This site on Nucleolar protein 8 from Euacanthomorphacea poses a problem of mixed chemistry. Its strands interleave aromatic rings with charges, mostly positive, a neighbouring loop carries an acid, and a helix presents hydrophobic side chains beside an arginine. A small helical binder has to accommodate them together.

Target sequence: IMSNRRTRLYVGGLSHTVTQKDLKDRFGKFGDVEDVELRIRRDTEGVPYKTFGYININISDANLKRCFSVLNKSKWKGGTLRIEIAKESFLQRRQREAAQTMSKSTIGVGQKRGEAKKEISDSRCLRSF

Starting binder: SELERTIRENFREMEEVVRMNLPPGSADALIEELKSPGGRAFMRFLAEDVQIAEEFLDFLQEDPAKYAKIVSQLIAEEAEALANQ

Predicted complex (target, then binder):
């Protein structure tokens, strides 16, 4: 099983001049880029101050390691790349975990406080990130 | 340190987004919550994970009222966790 897998990457540290084509071209050396999403964060005056993106790529494990080794923390187009495997949205995960706890404790409404303490303890994994 | 620098940078960004997108009174209140012990724990959490930090900044821009409430709830949860230690 040395085949490509669909992988979603977070890519930070981009110059505001980076385009979707730039990302597709640069990451395309390592795998088949399916989608690129760019985000530009602007201040109150409309001036860009942060750019990041997400890349959906079909890539082998070996090429993924090479991609990180070559590109992560490299200087590119005036920025310094920060590449990570994309995580599930924190709020979506928290909502799903709360639903599991609520389903478990919906019958025992009066015991919600004990379950809430458990949930808070599990949420303390937040600090390990 | 890099963590402390990241915390300061994230706080500046959060303050700017909050002031840009919320009414001044609400913005001031949330910024003071972020300086509380629970808020400091929340900001440390954001500093340890860039993807989560970007997520909250995006959400505060997209739906400021909703996500300001969610941030306040998370700060309160951190404050409760600290009180129970």
């Amino acid at each position: 099983i040395m085949s490509n897998r669909r992988t979603r990457l977070y890519v930070g540290g981009l110059s505001h001049t980076v385009t979707q084509k730039d990302l597709k071209d640069r990451f395309g050396k390592f795998g088949d880029v399916e989608d690129v999403e760019l985000r530009i964060r602007r201040d109150t005056e409309g001036v860009p101050y942060k750019t990041f993106g997400y890349i959906n790529i079909n890539i082998s494990d070996a090429n993924l390691k090479r991609c990180f080794s070559v590109l992560n923390k490299s200087k590119w187009k005036g920025g310094t790349l920060r590449i990570e495997i994309a995580k599930e949205s924190f709020l979506q995960r928290r909502q799903r975990e709360a639903a599991q706890t609520m389903s478990k404790s919906t019958i025992g409404v009066g015991q919600k406080r004990g379950e809430a303490k458990k949930e808070i303890s599990d949420s303390r994994c937040l600090r390990s990130f | 340190s890099e963590l402390e620098r990241t915390i300061r940078e994230n706080f500046r960004e959060m303050e700017e987004v909050v002031r840009m997108n919320l009414p001044p009174g609400s913005a001031d209140a949330l910024i003071e919550e972020l300086k509380s012990p629970g808020g400091r724990a929340f900001m440390r959490f954001l500093a340890e994970d860039v993807q989560i930090a970007e997520e909250f900044l995006d959400f505060l821009q997209e739906d400021p009222a909703k996500y300001a409430k969610i941030v306040s709830q998370l700060i309160a949860e951190e404050a409760e966790a600290l009180a129970n230690q």

All structures and effects on binding described here are predicted by a model, not measured in a laboratory.

At the outset, the binder's helix 4 lies across the target's strands and reaches its Phe90 and Leu91. Helix 1 meets the target's Asp43 loop, while helices 3 and 5 approach its Phe90 and Arg94. Each candidate is made from, and compared with, the best design so far, called the template.

## Candidate 1: helix 3

With F45D and E48F, the binder comes out behind in the prediction. Its Phe45 rests against the target's Phe90 and Leu126, whereas Glu48 only grazes the target. The new complex cannot be placed reliably, but a carboxylate plausibly suits those nonpolar neighbours poorly.

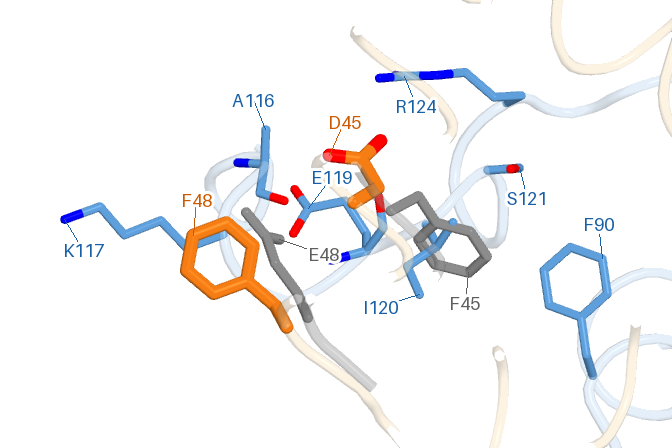
F45D and E48F, with old side chains gray, new ones orange, and target residues including Phe90 and Ile120 blue. In every panel, a dashed line is a polar contact in that particular model; a bond that most other predictions lack is treated as absent in the text.

## Candidate 2: helices 1 and 5

M20Q with E80R leaves predicted binding about level. Glutamine lies against the target's Thr44 as methionine does, and binder position 80 has no lasting partner with either charge. The template stays.

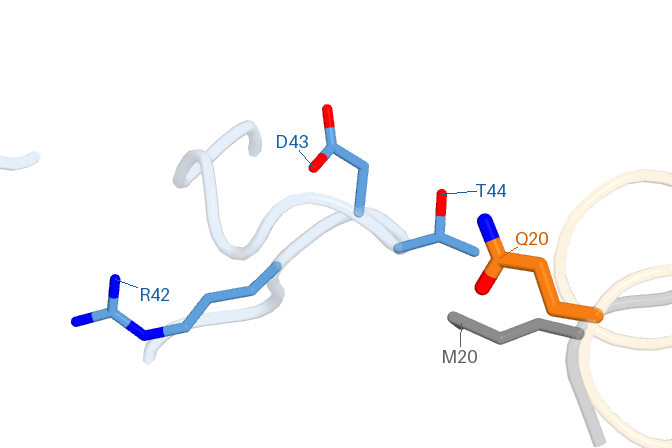
M20Q beside the target's Arg42, Asp43 and Thr44.

## Candidate 3: helices 4 and 5

E55Q plus L74W is inferior by the score. The template's Glu55 hydrogen-bonds to the target's Ser89 and the backbone of Phe90 and Leu91, while its Leu74 leans on target Arg94. An amide may accept those bonds less well, or tryptophan may crowd the arginine; no dependable structure settles which.

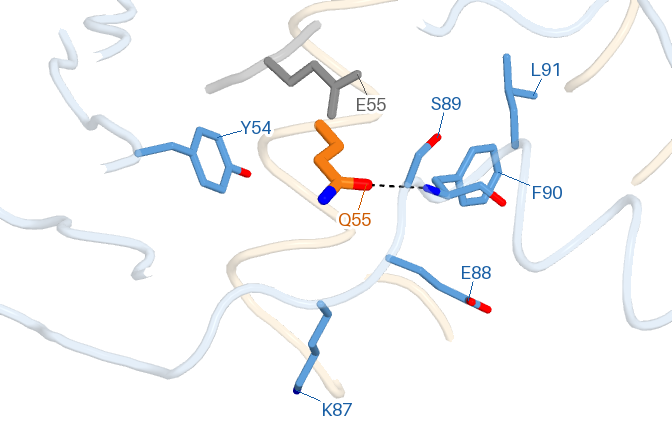
E55Q with the target's Ser89, Phe90 and Leu91.

## Candidate 4: helices 3 and 4

The swaps A41Q and E55T are expected to give a far weaker binder. Its Ala41 has no regular contact to lose, whereas threonine is probably too short to replace the hydrogen bonds of Glu55. The new geometry is uncertain, and neither swap is tested alone.

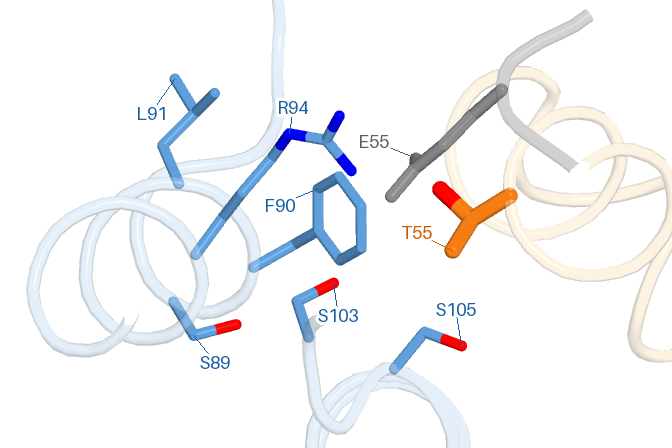
E55T near the target's Ser89, Phe90, Leu91 and Arg94.

## Candidate 5: helices 3 and 5

E48A and E77W make binding less likely, by the model. The binder's Glu48 is peripheral, but its Glu77 forms a salt bridge with target Arg94 that tryptophan cannot make. That loss may explain the result, although the model finds no convincing arrangement.

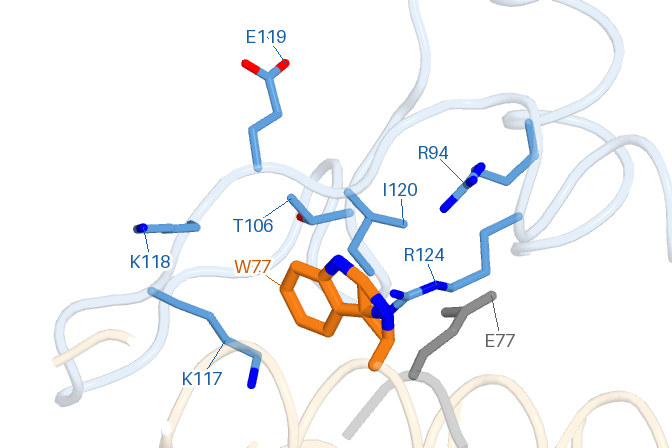
E77W with target residues including Arg94, Lys117 and Ile120.

## Candidate 6: helices 1 and 5

The pair M20N and I70L roughly ties with the template in the prediction. Asparagine keeps the contact with target Thr44, and leucine, like isoleucine, merely brushes target Leu91. Helix 4 gives up some contacts with the target's Phe90 and Leu91 while binder Leu74 reaches Phe90. Neither swap is kept.

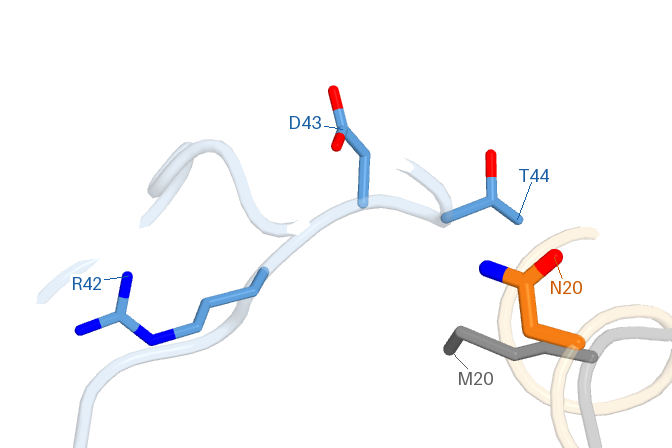
M20N beside the target's Arg42, Asp43 and Thr44.

## Candidate 7: helices 4 and 5

After V50I and L74I, the score is essentially unchanged. The binder shifts, yet its Ile50 still sits against the target's Tyr10 and Arg82, while its Ile74 only skims Phe90 and Arg94. These conservative swaps seem tolerated, but are not carried forward.

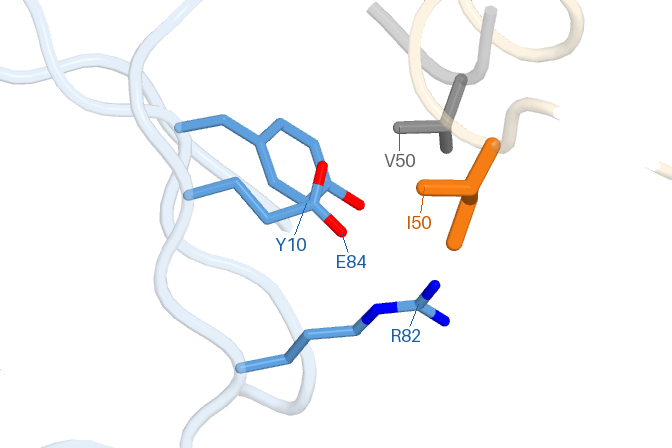
V50I with the target's Tyr10, Arg82 and Glu84.

## Candidate 8: helices 3 and 4

Combining F45M with V50P puts the candidate behind in the prediction. Methionine removes the ring that meets target Phe90, and proline constrains the backbone where valine meets target Tyr10 and Arg82. Either could matter, and no trustworthy structure emerges.

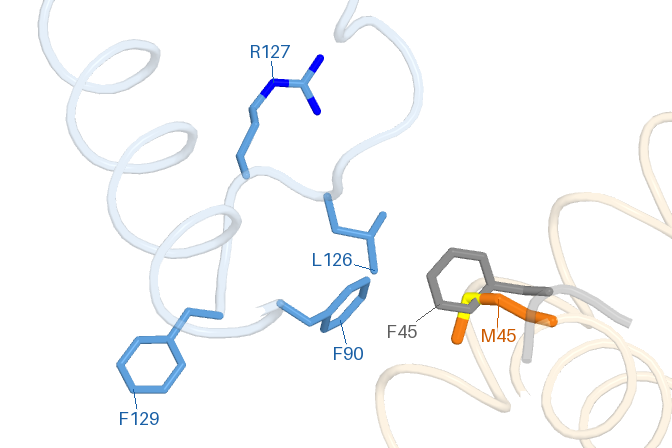
F45M among the target's Phe90, Leu126, Arg127 and Phe129.

## Candidate 9: helices 3 and 4

F45V with Q51K is far inferior by the score. The binder's Gln51 hydrogen-bonds to target Glu84 and the backbone of Ile85 and Lys87. Its amide both donates and accepts, whereas lysine's side chain only donates. With the complex unresolved, disruption here is an inference, and losing the Phe45 ring may contribute.

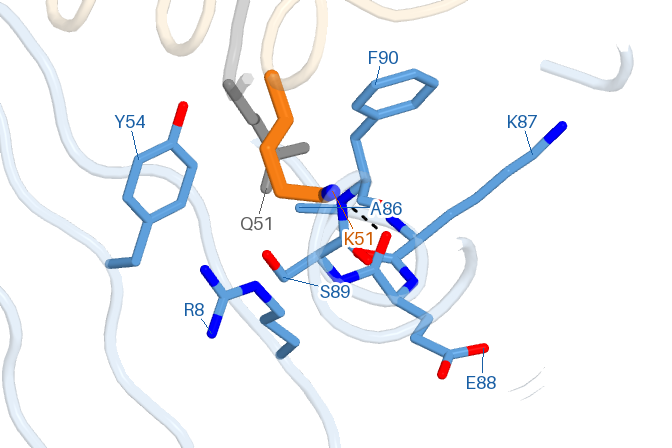
Q51K near the target's Tyr54, Ala86 and Lys87.

## Candidate 10: helix 1

With E16M and M20Q, the binder comes out far ahead in the prediction and becomes the template. Its Glu16 sits against target Asp43, acid beside acid. In a shifted pose, Met16 lies against both Asp43 and the target's Tyr49, while Gln20 keeps the Thr44 contact. Since M20Q makes little difference in candidate 2, the likelier cause is E16M, which trades repulsion for a flexible nonpolar chain on an aromatic ring.

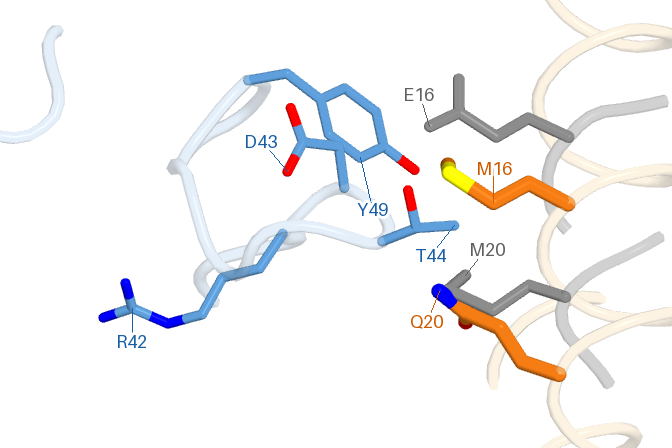
E16M and M20Q with the target's Asp43, Thr44 and Tyr49.

## Candidate 11: helix 5

A design bearing L74D and E77V is less likely to bind, by the model. The salt bridge to target Arg94 passes from binder position 77 to 74, and Val77 finds no partner. The binder moves, gaining contacts with target Arg93 but losing Gln51's hydrogen bonds to Glu84 and Ile85. Relocating a charge pair may thus disturb distant contacts.

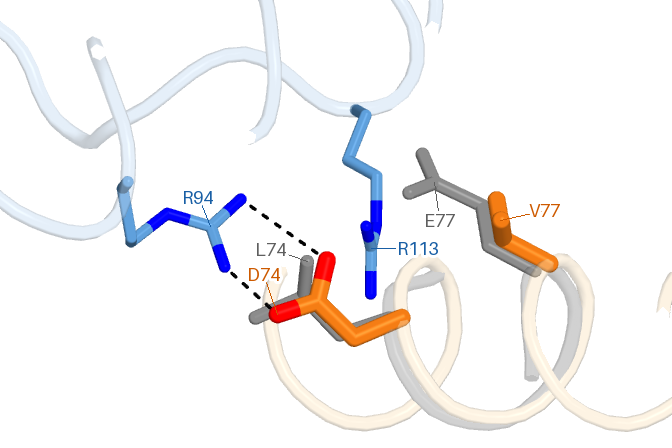
L74D and E77V near the target's Arg94 and Arg113, with the old binder overlaid on the new pose.

## Candidate 12: helix 4

V50E and Q61R yield what is expected to be a much weaker binder. Glu50 adds a hydrogen bond to target Tyr10 and a salt bridge to Arg82. However, Arg61 brings positive charge near target Arg41, which glutamine only grazes, and binder Leu57 loses that arginine as the pose shifts. Repulsion, or the cost of stripping water from Glu50, may outweigh the new bonds.

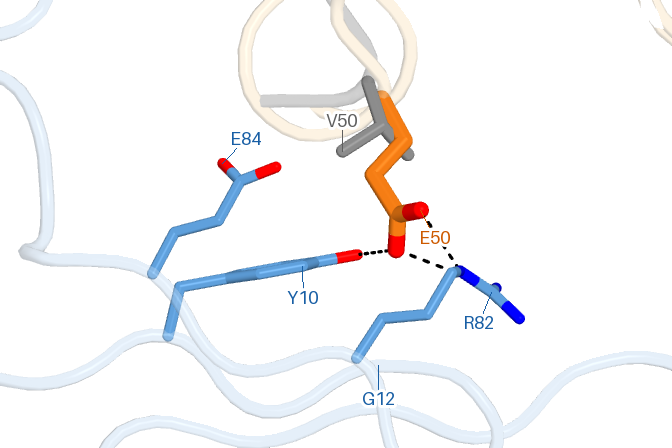
V50E with the target's Tyr10, Arg82 and Glu84.

## Candidate 13: helices 1 and 5

Q20M plus E78H is superior by the score, and both swaps enter the template. The restored methionine touches target Thr44 just as glutamine does, and histidine drops the glutamate's faint contact with target Leu126. These contacts do not explain the gain.

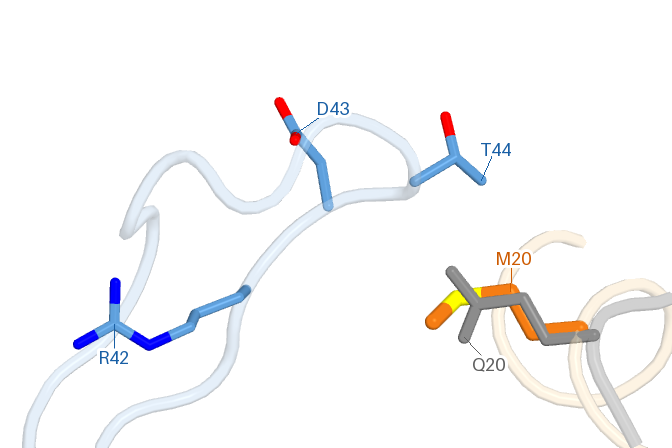
Q20M beside the target's Arg42, Asp43 and Thr44.

## Candidate 14: helix 4

F56I and F59A make binding more likely, by the model, and are carried forward. Ile56 retains the contacts with the target's Phe90 and Leu91, while Ala59 scarcely reaches Leu91, where the larger ring rests. Binder Glu55 now lies against Leu91, and Gln73 hydrogen-bonds to target Arg94. Less bulk may let the target helix settle better, though neither swap can be credited alone.

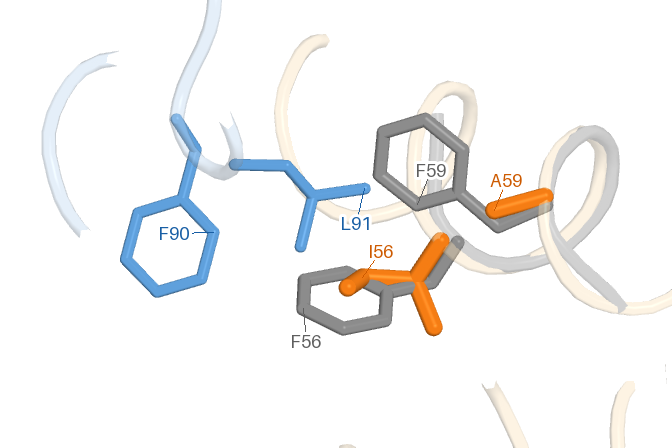
F56I and F59A by the target's Phe90 and Leu91, with the old binder overlaid on the new pose.

## Candidate 15: helix 4

The pair V50P and I52A falls behind in the prediction. Pro50 still meets the target's Tyr10 and Arg82 and adds Glu84, and Ala52 still meets Phe90. Yet binder Asp49 and Met20 lose their close fit with target Lys87 and Asp43, respectively. Proline's rigidity or alanine's smaller surface could be responsible.

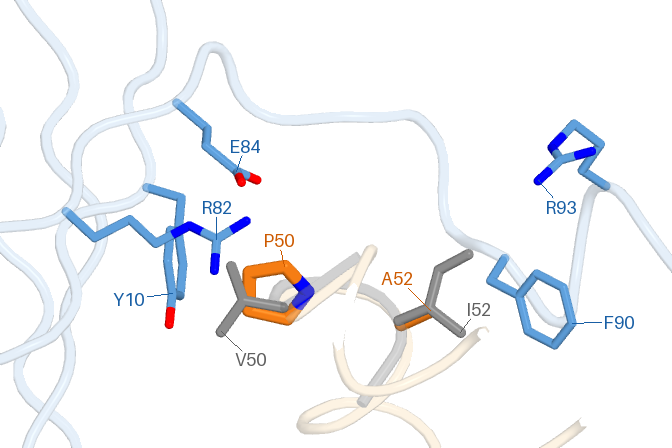
V50P and I52A with the target's Tyr10, Arg82, Glu84 and Phe90.

## Candidate 16: helices 1 and 3

M20Y with F45V is expected to bind more weakly. Tyrosine keeps target Thr44 but loses Asp43, and valine no longer reaches target Phe90. A new hydrogen bond from binder Glu54 to target Tyr10 apparently does not compensate.

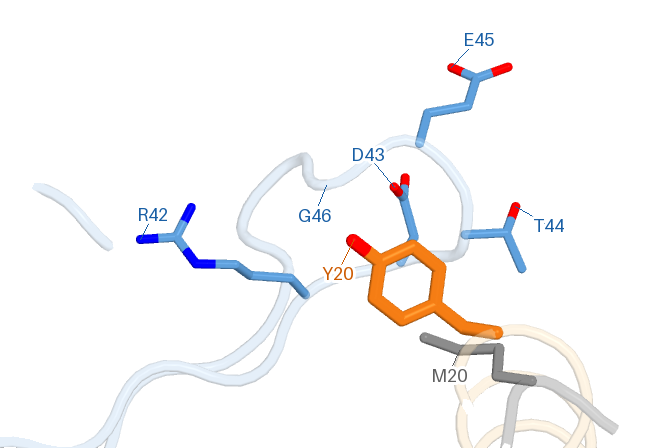
M20Y along the target's Asp43, Thr44 and Glu45.

## What the site asks of a binder

Candidate 14 is the best of the series, far ahead of the start in the prediction, with a confidently modelled interface. It carries E16M, F56I, F59A and E78H.

Final binder: SELERTIRENFREMEMVVRMNLPPGSADALIEELKSPGGRAFMRFLAEDVQIAEEILDALQEDPAKYAKIVSQLIAEHAEALANQ

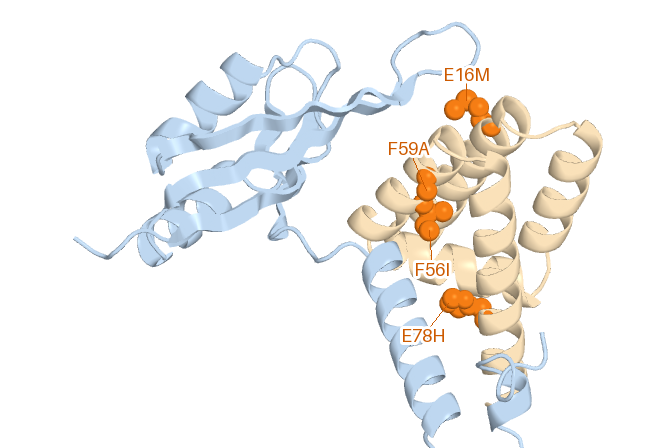
The final complex, with the target pale blue, the binder pale orange and side chains that differ from the start as orange spheres.

The predictions favor a polar core on binder helix 4: an amide at 51 and a carboxylate at 55 to meet the target's backbone, and acids at 54 and 58 for its Arg39, Arg41 and Lys50. The binder's Glu13 and Glu77 add flanking salt bridges.

Around this core they favor nonpolar surface: methionine at 16 and 20 by the target's Asp43 loop, valine or isoleucine at 50 against its Tyr10, and phenylalanine at 45 with aliphatic chains at 52, 56 and 74 around its Phe90. Rings at 56 and 59 appear dispensable.

They disfavor like charges beside the target's Asp43 or Arg41, proline or glutamate at 50, and replacement of the binder's Phe45, Gln51, Glu55 or Glu77. Because the swaps come in pairs, each of these single-position preferences remains an inference.